The target is a DUF7848 domain-containing protein from Streptomyces.

Target sequence: MVAGAAWVLAEQTGEGVPRGIFRTVCLTCGAESGVVRDESVGVERWALTHTGAVPGHRVFRLVSEWFLRVDPGPGNPLLELEREVGE

Starting minibinder sequence: SISLDDVRPKLMKVIMQFALALLRSGGDEEAIRRAREQAERDLEEVMREALRENGLSADNVSVEVRVEGNSIIVEIKQPNFEIYIKLRVPAN

Folding the sequences together gives this model.
């Protein structure tokens, strides 16, 4: 039914929304980095440090969460409704 | 070596293209399956290219894309690492 509707996608930014949330898990022992916001380099460095301390632990899972905003675009009936609400 | 932060723009572009295809599909399961498979191929190539550009083996890269509720899940697996990405639409 919504075959004619247009959508616009963008990264969700601002108002306390991080660019991303990241952590890393050692798949050999289950140790975890801390959770960091916005950039993954810190949890990647944690993994290198972990291997440096325990050389047999070399495989990691990087877990991340990213945020998306979907808005109605031109030609979408929901765009008219949003203008009438004023937000 | 490479960082997820370096490849993120290209990964995000493909994931957003898939998200848009989902919205336009109207629940058509065949359209969704084709879009998922295309996203998996495109994400795989993004990762292989990034690995090659950094002098690393691009062999044995696999990608799975699935939908869970209001989230898109991407898992990228290679012998030395796994990347799990959950793409969410936050409330307001």

All structures and outcomes here are computed predictions, not measurements, and real binding may differ.

## Design 1

Substituting L to G at binder position 4 and Y to F at position 84 is expected to hurt, so the starting sequence remains the baseline. In the binder's first helix, G4 loses leucine's packing against target F22, S40, L62 and W66. F84 keeps its strand pairing but drops an additional hydrogen bond to target S64. Either loss could contribute.

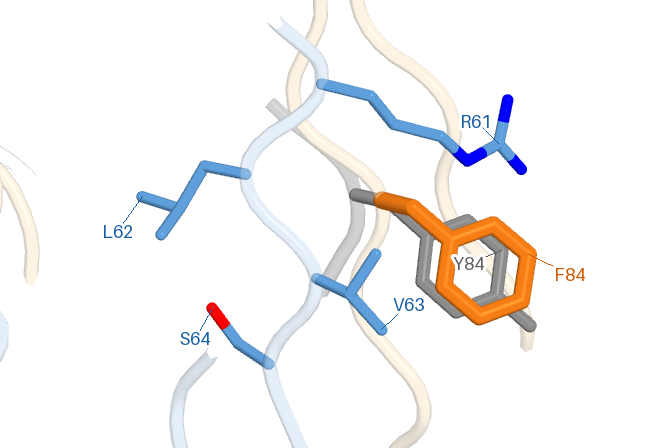
Y to F at position 84, with the old side chain gray, the new one orange, and target R61, L62, V63 and S64 blue. Each close-up shows one of several predicted models, with close polar atoms joined by dashes; only those that persist from model to model count as bonds in the text.

## Design 2

R to V at position 8 is expected to hurt greatly. The helix arginine forms a salt bridge with target E11, hydrogen-bonds to the R19 backbone and lies against W66. Short, uncharged valine presumably cannot replace these interactions, though the variant has no reliable modelled placement.

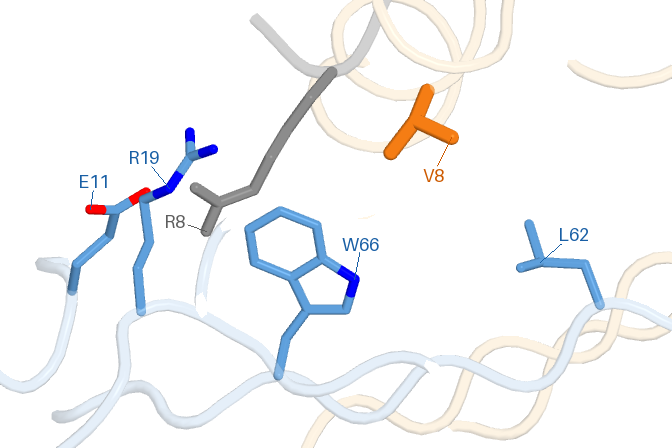
R to V at position 8, with target E11, R19, L62 and W66.

## Design 3

L to V at position 87 is expected to help and enters the baseline. Both residues contact target W66 and L68 from the binder's third strand, so contacts do not explain the gain. Valine's compactness and preference for strands may.

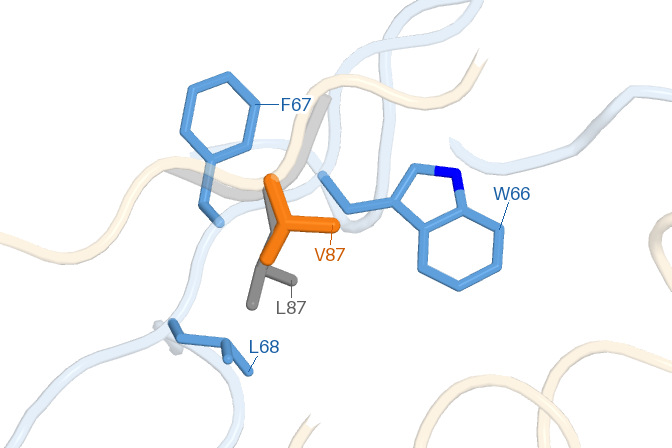
L to V at position 87, beside target W66, F67 and L68.

## Design 4

Together, L to K at position 4 and L to I at position 20 are expected to hurt severely. K4 gains a salt bridge to target E44 but, of leucine's packing partners, retains only L62. Farther along the helix, I20 still touches target L9. Position 4 is the likelier cause, though it is not isolated.

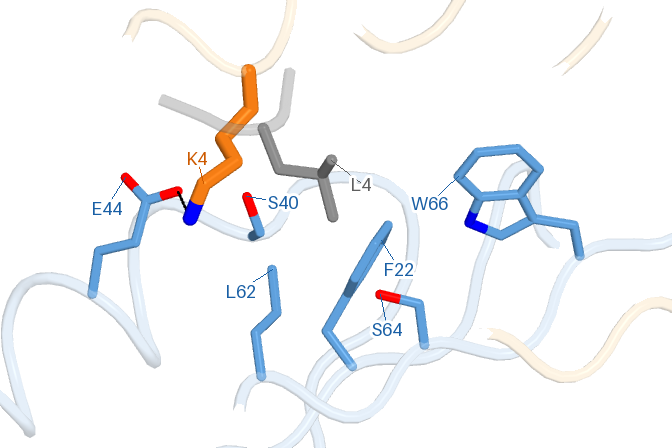
L to K at position 4, with target F22, E44, L62 and W66.

## Design 5

N to D at position 80 should make little difference, and the baseline stands. This loop residue bonds to target F60 backbone to backbone, which either side chain permits.

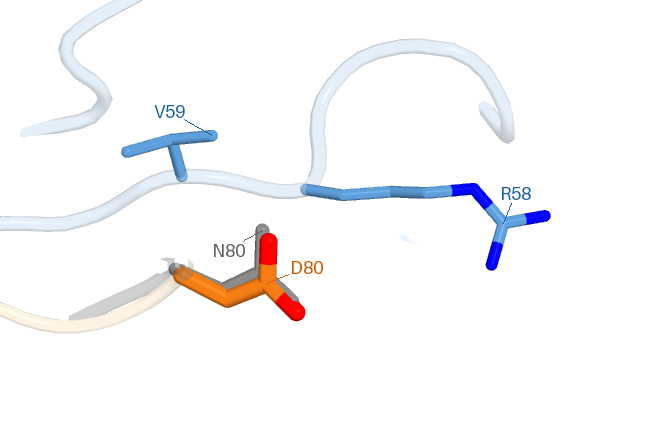
N to D at position 80, near target R58 and V59.

## Design 6

With N to Y at position 80, the expected effect is again negligible, and asparagine stays. Tyrosine adds packing against target L48, R58 and F60, plus hydrogen bonds to T51 and the A47 backbone. Extra contacts evidently need not improve a design.

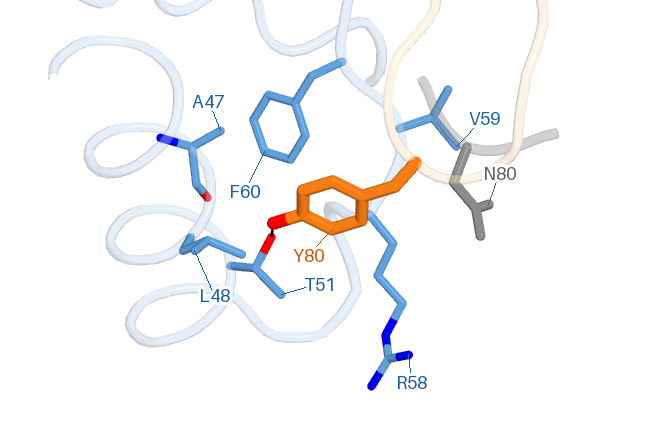
N to Y at position 80, among target A47, L48, T51, R58 and F60.

## Design 7

Combining S to R at position 3 with L to S at position 4 is expected to hurt. R3, just before the helix, loses serine's hydrogen bond to target E44. S4 bonds to target S40 and E44 but gives up the hydrophobic packing, probably a poor exchange.

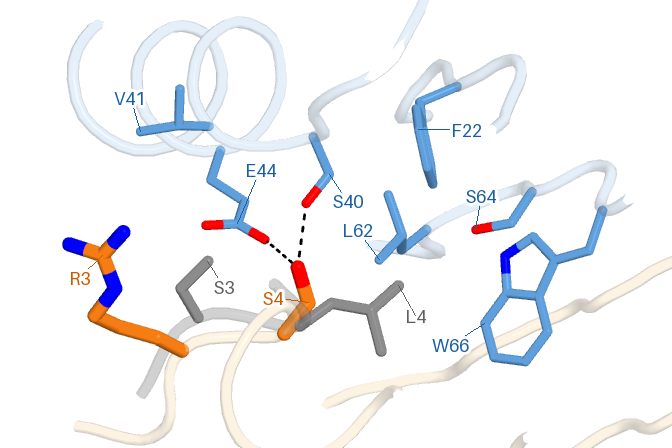
S to R at position 3 and L to S at position 4, with target F22, S40, E44, L62 and W66.

## Design 8

V to Y at position 87 is expected to hurt substantially. Tyrosine still meets target W66 and L68, but binder I15 loses target W66, and binder N80 loses its backbone bond to target F60. The bulky ring may disturb how helix and strand sit together, consistent with valine outperforming leucine.

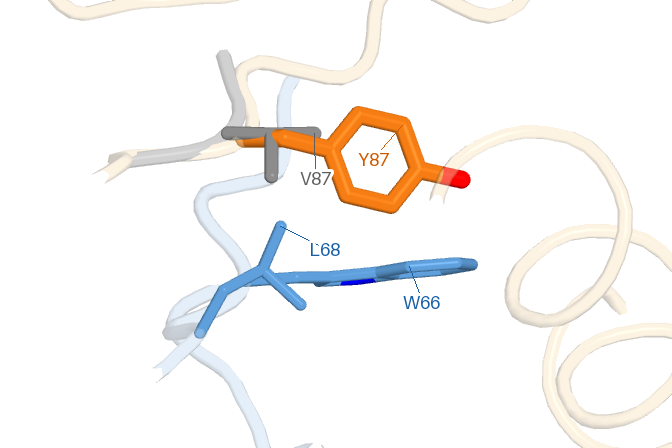
V to Y at position 87, beside target W66 and L68.

## Design 9

On its own, L to T at position 4 is expected to hurt. Threonine hydrogen-bonds to target S40 and E44 and touches L62, but no longer reaches the F22 and W66 rings. This single substitution suggests that polar bonds cannot replace leucine's nonpolar fit.

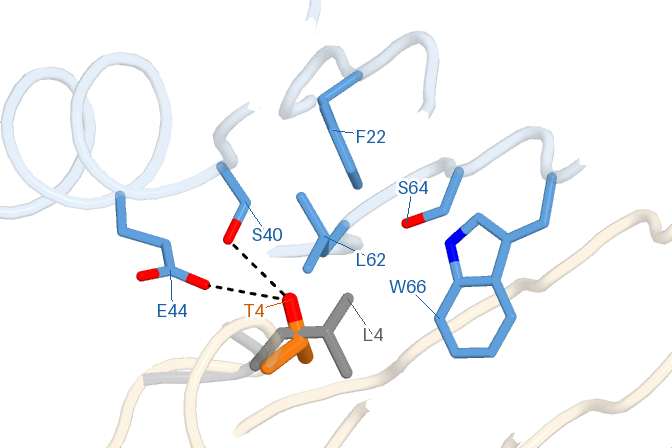
L to T at position 4, with target F22, S40, E44, L62 and W66.

## Design 10

Changing R to E at position 24 is expected to help, and the substitution joins V87 in the baseline. Neither helix residue contacts the target steadily. Binder L23 gains target L9, while binder V89 and P90 lose target L68. These shifts offer no clear explanation; the charge reversal may act indirectly.

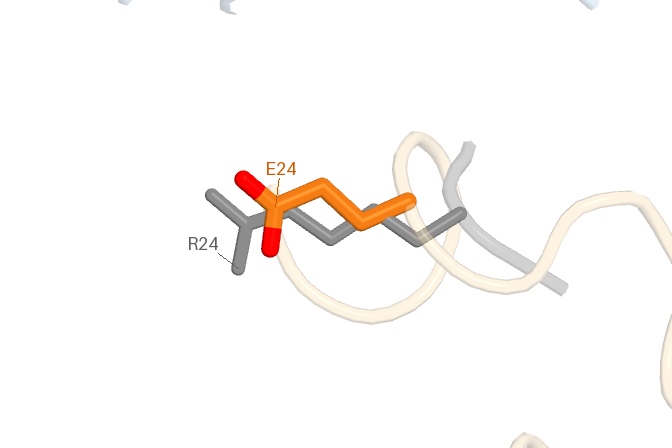
R to E at position 24, with no target residue close enough to draw.

## Design 11

R to Y at position 8 is expected to hurt badly. The ring rests against target F22 and W66, but the E11 salt bridge and R19 backbone bond disappear. Binder L4 also loses those same aromatic partners, suggesting that tyrosine displaces it.

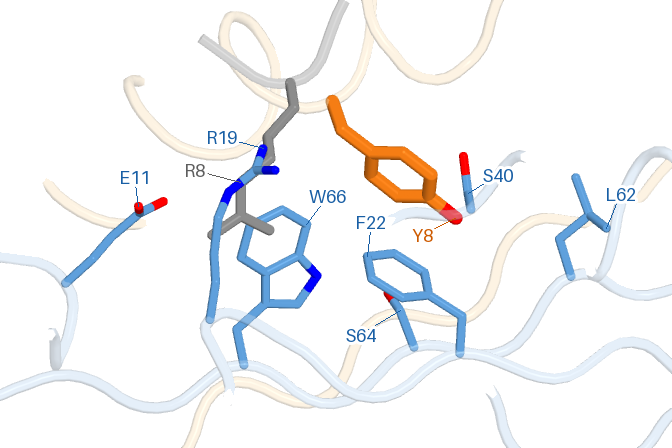
R to Y at position 8, with target E11, R19, F22 and W66.

## Design 12

The pair E to D at position 82 and P to Q at position 90 is expected to help, and both are carried forward. In the third strand, D82 keeps its backbone pairing but loses the salt bridge to target R61. Q90 hydrogen-bonds to target Q12 and pairs with the L68 and V70 backbones, while binder N92 also pairs with target V70. Unlike proline, glutamine has a backbone NH, which plausibly extends the shared sheet, but neither substitution is tested alone.

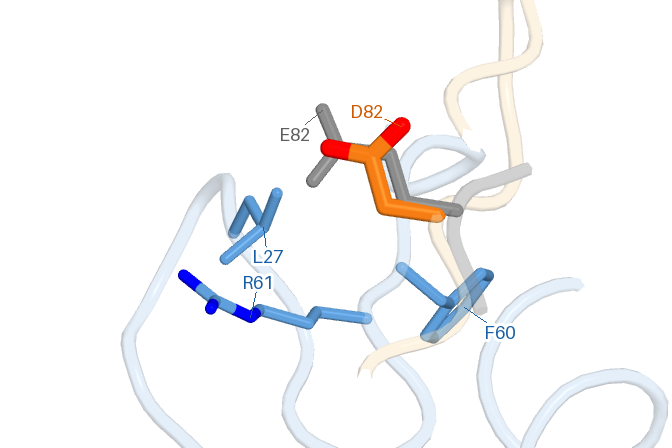
E to D at position 82, near target L27, F60 and R61.

## Design 13

L to K at position 4 with D to T at position 5 is expected to hurt. Neither new residue holds a lasting target contact. Leucine's packing and aspartate's hydrogen bonds to target S40 and V41 vanish, probably loosening the start of the helix.

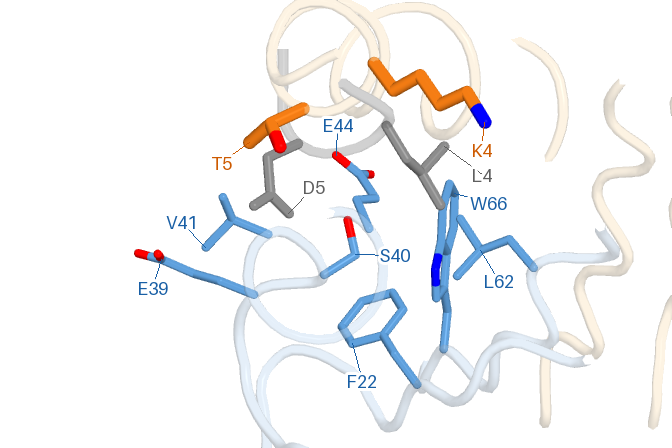
L to K at position 4 and D to T at position 5, with target F22, S40, V41, E44 and W66.

## Design 14

D to K at position 5 and Q to L at position 17 are expected to be roughly neutral together, and neither is kept. K5 touches target V41 and loses aspartate's hydrogen bonds, perhaps offset by removing a negative charge near target E39. Binder position 17 contacts target V2 either way.

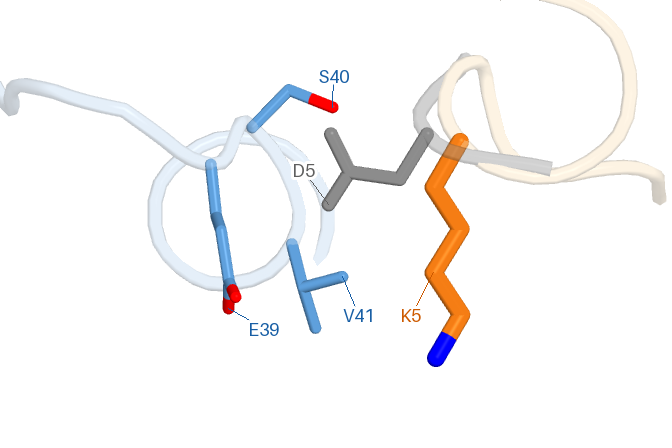
D to K at position 5, beside target E39, S40 and V41.

## Design 15

For E to D at position 24, little change is expected, so glutamate remains. E24 only grazes target G4 and A5, and D24 brushes target W7. At this peripheral site, the length of the acidic side chain seems unimportant.

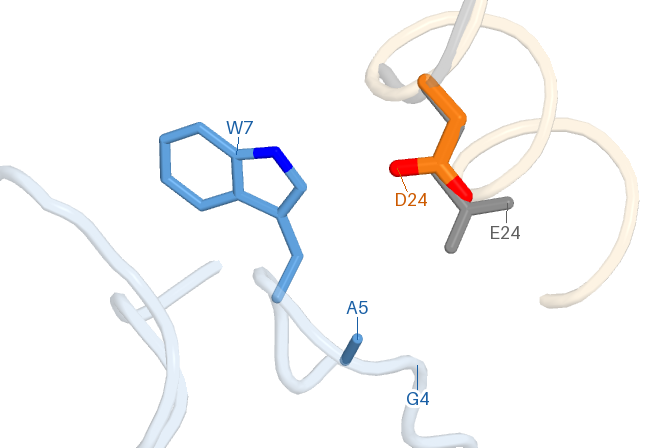
E to D at position 24, near target G4, A5 and W7.

## Design 16

Substituting L to G at position 23 and F to L at position 81 is expected to hurt greatly. In the baseline, binder L23 lies against target W7 and V70, and binder F81 against target F60 and L62. The variant cannot be placed confidently. Both substitutions remove hydrophobic bulk, and glycine may weaken the helix, but their effects cannot be separated.

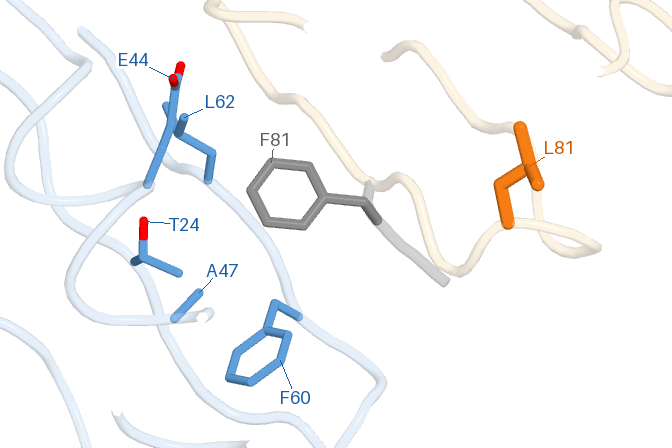
F to L at position 81, overlaid on the baseline pose, with target T24, E44, A47, F60 and L62.

## What the predictions favor

Design 12 is the best overall: SISLDDVRPKLMKVIMQFALALLESGGDEEAIRRAREQAERDLEEVMREALRENGLSADNVSVEVRVEGNSIIVEIKQPNFDIYIKVRVQAN

It carries E24, D82, V87 and Q90, ranks far above the start and has a confidently predicted interface.

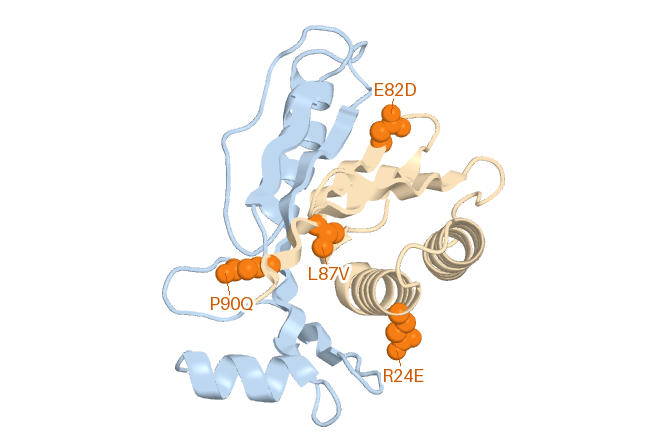
The final complex, with the target pale blue, the binder pale orange and the side chains that differ from the start as orange spheres.

The predictions favor a binder strand paired along target F60 to V70, beside a helix that covers target W66 and L9 with hydrophobic side chains. On that helix, they prefer leucine at position 4 against target F22, L62 and W66, and arginine at position 8 opposite target E11. An acidic residue suits position 24, and hydrophobic L23 and F81 appear worth preserving, though tested only jointly. The binder strand does best with compact valine at 87 and the combination of D82 and Q90, while loop position 80 is tolerant.

The predictions disfavor small or polar residues at binder position 4, valine or tyrosine at 8, a bulky ring at 87 and, probably, proline where the strand could continue pairing with the target.